Target, an ASCH domain-containing protein from the Patescibacteria group: MTKTHTVSIREVDRKFFKAIKDGTKITETRAATEKYRAIKEGDILDFVCGKDHVQKKVVGVKLFRTVEEMAGELGIKQIMPFVNSLEEMKQIYYSFPNYKEKIEEFGLVVFELE

Starting antibody Fv: VH: EVKLEESGGGLVQPGGSMKLSCVASRFNVNNQIMNWVRQSPEKGLEWVAQIRHPDAGFATHYAESVKGRFTISRDDSKSSVYLQMNNLRAEDTGIYYCTGRSFRNWGQGTLVTVSA VL: DIVMTQAAPSVPVTPGESVSISCRSSKSLVDSMGQSELYWFLQRPGQSPQLLIYRASNRRSGVPDRFSGSGSGTAFTLRISRVEAEDVGVYYCMQKLQTPYTFGAGTKLELK

Folding the sequences together gives this model.
């Protein structure tokens, strides 16, 4: 039972949208709120940035307690191709509304994309 | 579709050396953990070695049975992972697979036979 | 090292029957998010291992729903309903909680 989920990307993050589109970014990560925990392997993610769309298939799903655990397992470049340090990655996550608190409460979910 | 292809196996005498290669296509192995797993009739499946991503300094881990004799390495520009095997023993005989972090994609394996 | 034990080296089965394969670990496999890092593989004759179940109970996309995984902590079960001829092979459990990653010895599913 395959479902399609819309995943919004802010215009300021368009470089990550382009990296998903061209295949250089092969993971997507979110605070593991109920919405994102419902996404399963086999589902489609429809990434939307402005009016632009790209669809990718979820080929793996994993939960992590902390940004540190996630980055330690996956590597920073796999998660965020333009980022060179864990601190920079954290600052990007914390730029989203309430994301520090959401991550502390819910952890993170990673979607592997194809 | 992701493909992993192992190569470099063959017949070698005890004490000899051999280098295995694993090449990925349609799959970016860069920045990802990669593993070698071997299989023999006596021991079944046995994890052998892991190389981590650049952010971990390409840290390596080995099964105790191969430490000091085997070296895992990678060349991300070629989407390749290697296993240098030195001082080979009869118990190293088996089929060697490469696989990624999630153990979802496996190559067909390459046979290593260590025999006098 | 975490020892993975599959007590049954083989299980004979008649097509259409259901079967369960057990796996135990010497240490809890529960991670920081409460997920058990236990994986099930099938290796059919002459083929590479293929992942069936990840983190104890999650079926890989494309794996038939007659395969199901259950258990947590240290005790795990793979259940195969309505066994088919294509299900013959060796089933391995593996822990991925910590290196060295370790496999069970395997359980061979054989047709009677």

The site combines a target strand around V59 to F64 with the helical stretch from E69 to Q78. It offers exposed backbone, nonpolar L63, F64 and L74, and charges including E41, K62, E73, K77 and E112. The light chain mostly covers the strand, while heavy-chain CDR-H2 follows the backbone around target G72 to I76. Numbering is sequential along each chain. All structures and outcomes here are model predictions, with no experimental test behind them.

## Step 1: two arginines

Heavy-chain R104G + light-chain R60N ranks far worse than the start. R104 forms salt bridges with target E41 and E112 and hydrogen-bonds to the V59 backbone, whereas R60 only grazes E41. Glycine cannot supply those bonds, a plausible cause, but the variant has no reliable pose to inspect.

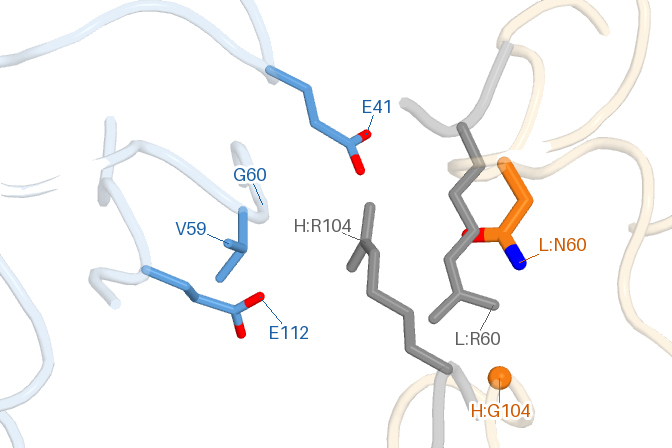
Heavy-chain R104G + light-chain R60N, with old side chains gray, new ones orange, and target E41, V59, G60 and E112 blue. The close-ups each come from a single predicted structure, whose polar contacts are dashed; the text goes by what most predictions agree on, which may be fewer bonds.

## Step 2: acid to amide

Light-chain E37Q alone is predicted to weaken binding greatly. The glutamate pairs with target K62, and glutamine keeps its shape without its charge. The complex can no longer be placed confidently, suggesting that the charge matters.

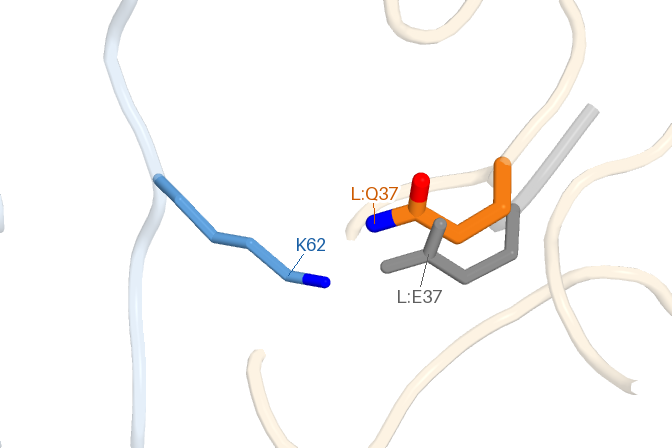
Light-chain E37Q beside target K62.

## Step 3: CDR-H2 and CDR-H3

With heavy-chain P54E + S102T, computed binding goes up. Proline has no steady contact, while the glutamate reaches target K77 for a salt bridge. Residue 102 just brushes target E112 either way. The new charge pair is an appealing explanation, though it is not isolated. Both replacements enter the working design.

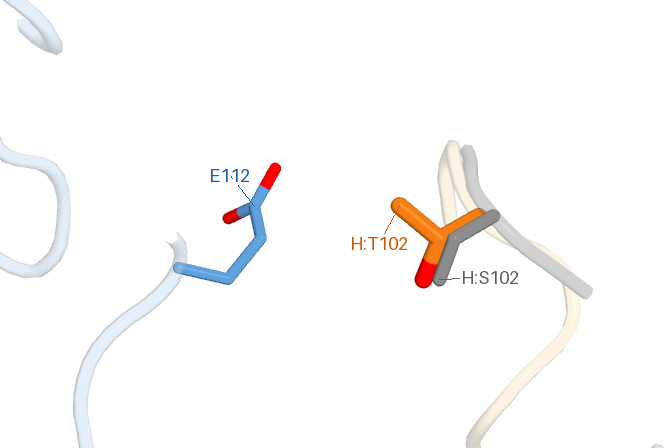
Heavy-chain S102T near target E112.

## Step 4: two positive charges

Heavy-chain R101Y + light-chain K96L makes the modelled interaction much weaker. Both original residues form salt bridges with target E73, and R101 also pairs with E112 and lies against L74. Neutral side chains probably leave these acids poorly matched, although the new pose is too uncertain to tell.

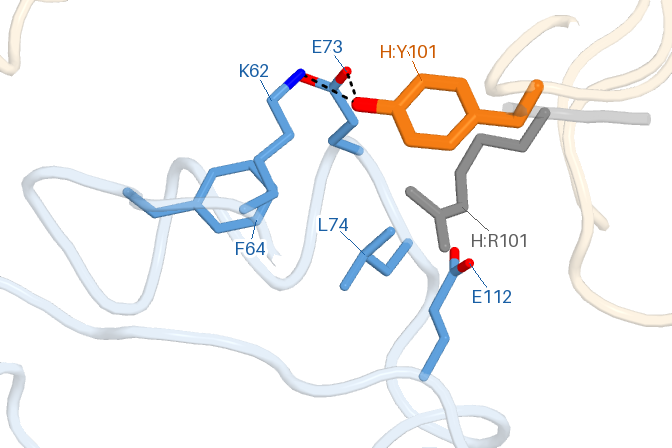
Heavy-chain R101Y with target K62, F64, E73, L74 and E112.

## Step 5: CDR-H1 and CDR-L1

Heavy-chain N28D + light-chain S32T ranks worse. Residue 28 loses a marginal contact with target Q78, while threonine keeps serine's hydrogen bonds to target R65 and E69. These contacts do not explain the decline.

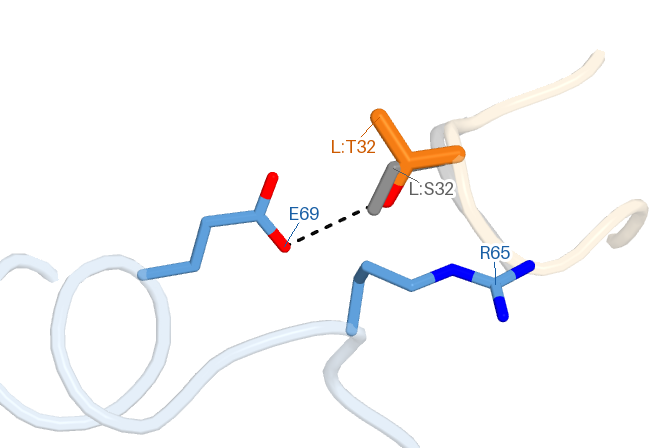
Light-chain S32T beside target R65 and E69.

## Step 6: a ring in CDR-L1

Computed binding drops sharply with light-chain Q35Y. The glutamine rests against target L63. A bulky, less flexible tyrosine may fit poorly along that strand, but no dependable pose confirms this.

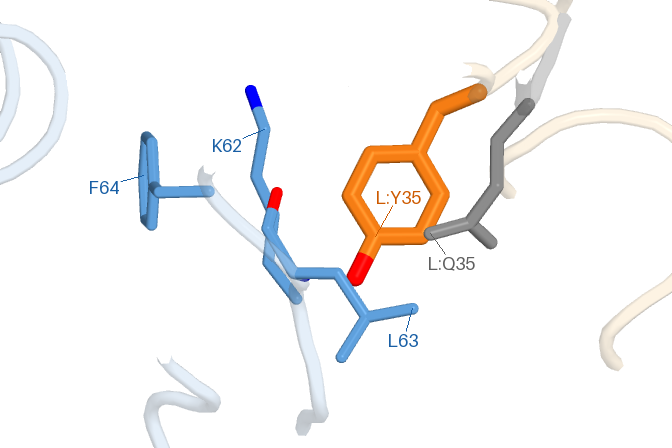
Light-chain Q35Y laid onto the earlier design's pose, with target K62, L63 and F64.

## Step 7: CDR-H1 and CDR-L2

Heavy-chain N30D + light-chain R55L is predicted to strengthen binding greatly. R55 hydrogen-bonds to the target V61 backbone but holds a positive charge near K62. Leucine keeps the packing against that lysine, presumably without the repulsion, and light-chain Y54 takes over the V61 bond. Meanwhile, the D30 backbone bonds to target Q78, and CDR-H2 sheds some contacts. Credit cannot be divided, and both replacements join the working design.

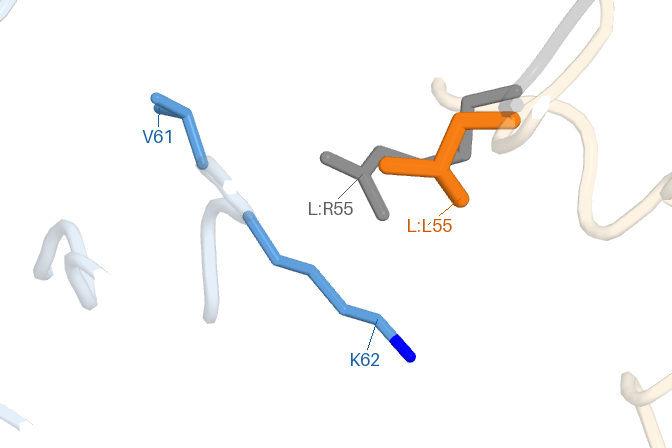
Light-chain R55L with target V61 and K62.

## Step 8: branched side chains

The modelled interaction gets weaker with heavy-chain Q32V + R52I. Valine gains packing against target L74 and Q78, but isoleucine lacks arginine's hydrogen bond to the G72 backbone. Light-chain K96 also loses target E73, and light-chain L55 leaves K62. The added nonpolar contact apparently fails to compensate.

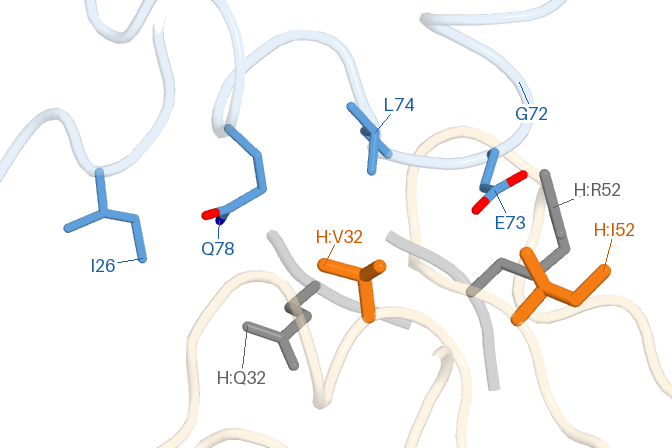
Heavy-chain Q32V + R52I with target I26, G72, E73, L74 and Q78.

## Step 9: a charge reversal

Heavy-chain D55R + light-chain Q35M ranks far worse. D55 hydrogen-bonds to the target backbone at I76, and Q35 does so at L63. Arginine may be unwelcome near target K77, and methionine cannot replace an amide's bonding. Without a trustworthy pose, both explanations remain tentative.

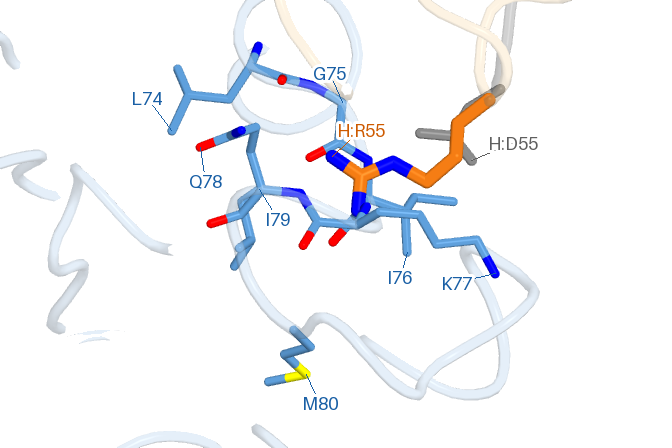
Heavy-chain D55R laid onto the earlier design's pose, alongside target L74 through M80.

## Step 10: methionine and leucine

Heavy-chain N31M + R101L sends computed binding far down. Methionine loses asparagine's packing against target K77. Leucine still touches target E73 but gives up L74 and the salt bridges to E73 and E112, which suggests that packing alone does not satisfy this acidic patch.

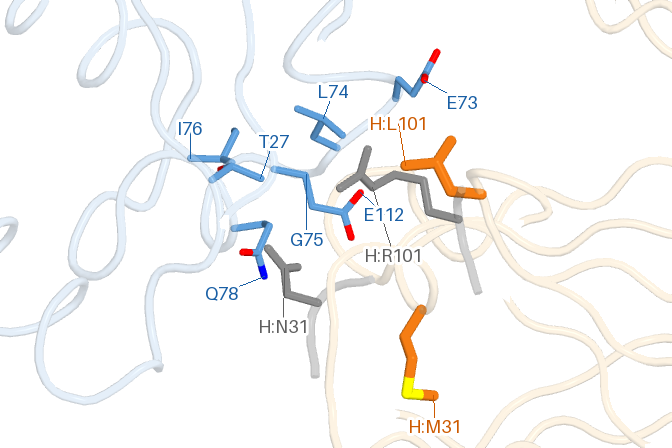
Heavy-chain N31M + R101L with target residues including E73, L74, Q78 and E112.

## Step 11: exchanging basic residues

Heavy-chain R104K + light-chain K96R is predicted to weaken binding. K104 retains the bond to the target V59 backbone and adds a salt bridge to E112. R96, like the lysine, pairs with target E73 close to K62. With charges and contacts preserved, the cause is unclear.

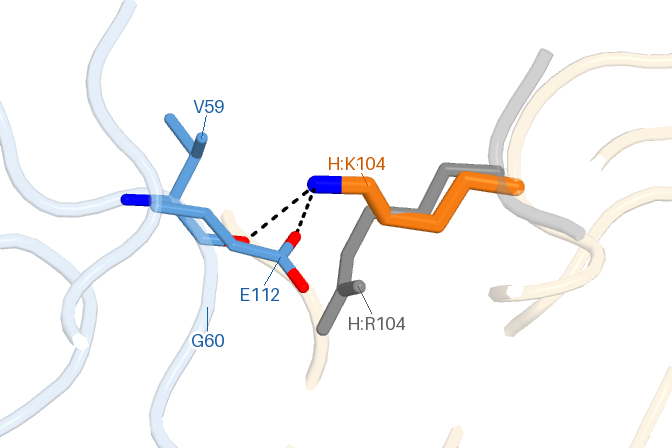
Heavy-chain R104K near target V59, G60 and E112.

## Step 12: tyrosine in CDR-H3

On its own, heavy-chain R101Y ranks far worse. Tyrosine keeps the packing against target E73 and L74 and hydrogen-bonds to K62 and E73. However, arginine's salt bridges disappear, as does the one from light-chain K96 to E73. Although heavy-chain R104 picks up E112, neutral hydrogen bonds seem a poor substitute for charge here.

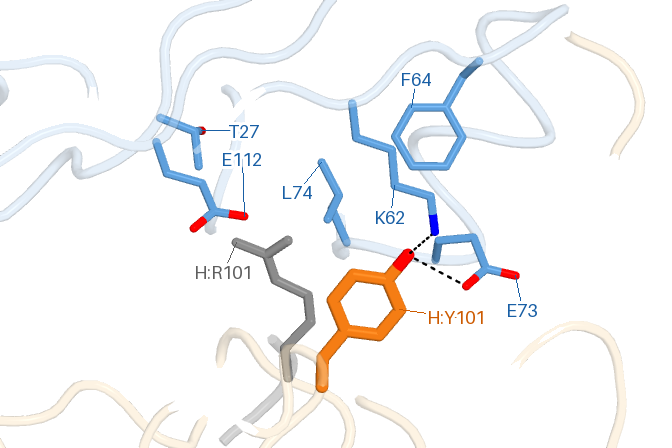
Heavy-chain R101Y among target T27, K62, F64, E73, L74 and E112.

## Step 13: two valines

With heavy-chain N31V + light-chain E37V, the modelled interaction gets much weaker. Neither valine makes steady contact, so the packing against target K77 and the salt bridge to K62 both vanish. New contacts elsewhere in CDR-H1 apparently cannot cover the loss.

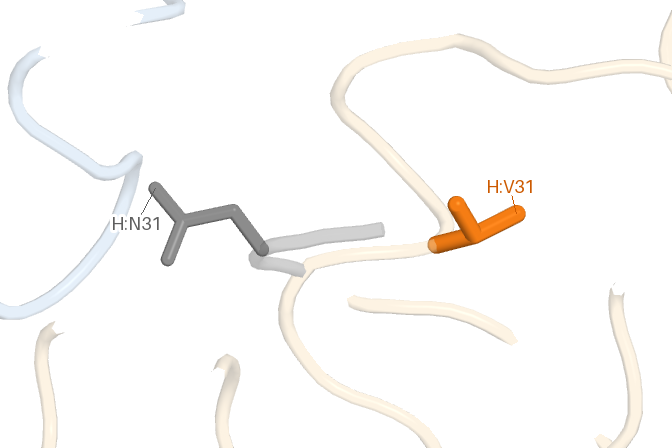
Heavy-chain N31V, with the old binder laid onto the new pose and no target residue close enough to draw.

## Step 14: two aspartates

Heavy-chain D30G + D55N leaves computed binding about the same. Glycine loses the bond to target Q78, asparagine keeps the one to the I76 backbone, and heavy-chain H53 gains contacts with target A71 and G72. Position 55 may need hydrogen bonding more than charge. The working design stays as it is.

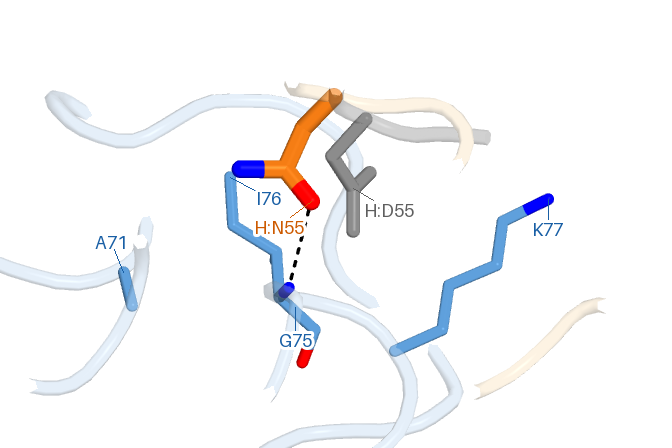
Heavy-chain D55N with target A71, G75, I76 and K77.

## Step 15: glycine and histidine

Light-chain S32G + E37H is predicted to weaken binding substantially. Glycine trades the hydrogen bond to target E69 for one from its backbone to R65. Histidine, probably mostly neutral, only skims target K62, and light-chain K96 loses its salt bridge too.

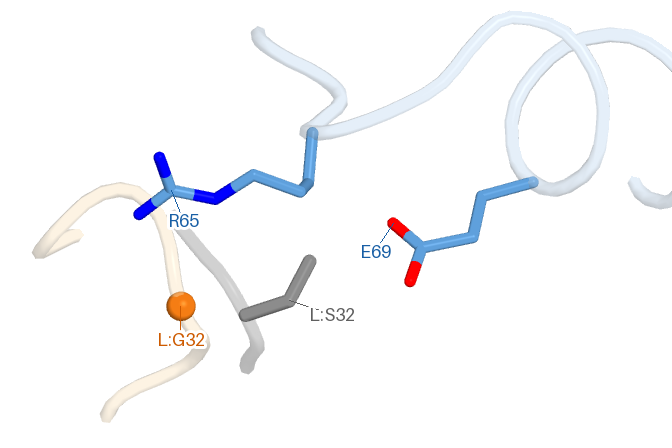
Light-chain S32G near target R65 and E69.

## Step 16: tyrosine and proline

Heavy-chain N31Y + light-chain E37P ranks far worse. Tyrosine extends the packing from target K77 to Q78, but proline abandons K62 and may strain the binder's backbone. Losing that salt bridge is common to every replacement of E37.

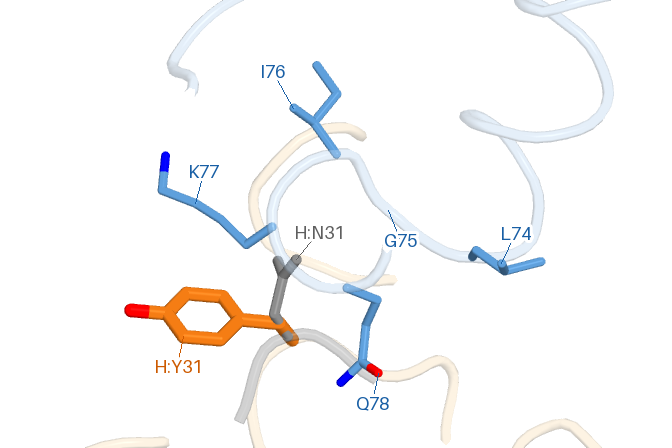
Heavy-chain N31Y alongside target L74 through Q78.

## Step 17: threonine in CDR-L2

Light-chain N58T ranks better and joins the working design. Asparagine has no steady contact, and threonine only just reaches target E41, too little to explain the gain.

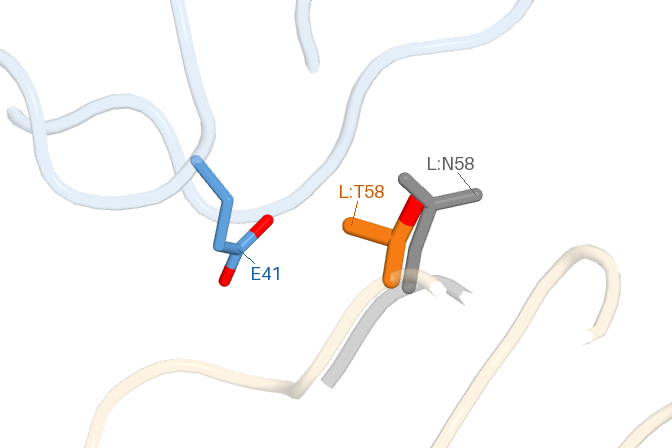
Light-chain N58T near target E41.

## What the predictions favor

The best design overall ranks far better than the start and has a confidently predicted interface. It carries heavy-chain N30D + P54E + S102T and light-chain R55L + N58T.

Final sequence: VH: EVKLEESGGGLVQPGGSMKLSCVASRFNVDNQIMNWVRQSPEKGLEWVAQIRHEDAGFATHYAESVKGRFTISRDDSKSSVYLQMNNLRAEDTGIYYCTGRTFRNWGQGTLVTVSA VL: DIVMTQAAPSVPVTPGESVSISCRSSKSLVDSMGQSELYWFLQRPGQSPQLLIYLASTRRSGVPDRFSGSGSGTAFTLRISRVEAEDVGVYYCMQKLQTPYTFGAGTKLELK

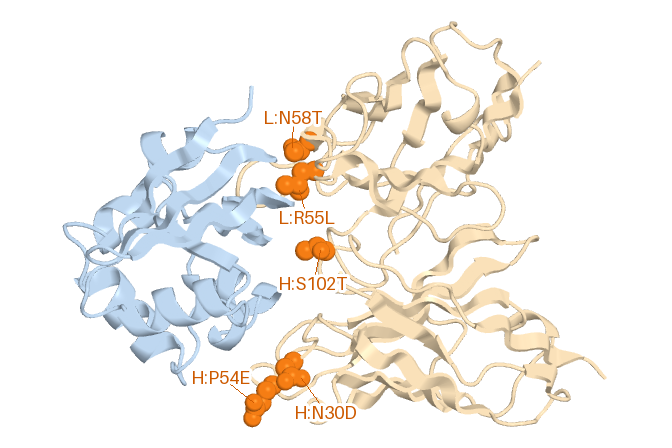
The final complex, with the target pale blue, the binder pale orange and side chains that differ from the start as orange spheres.

The predictions favor matching charges locally. The clearest requirements, each supported by a single replacement, are an acid at light-chain 37 facing target K62 and arginine at heavy-chain 101 beside target E73 and E112. Paired replacements suggest keeping light-chain K96 and heavy-chain R104, and using a neutral, nonpolar residue at light-chain 55 against K62.

Around these, the models favor polar side chains that bond to exposed target backbone: heavy-chain R52, H53 and D55 (or perhaps asparagine) along G72 to I76, and light-chain Q35 and Y54 at L63 and V61. Light-chain M33 supplies packing over target L63 to R65, while light-chain S32 and S61 bond to E69 and E41. Avoid neutralizing the central salt bridges, putting tyrosine at light-chain 35, or trading backbone hydrogen bonds for extra hydrophobic contact.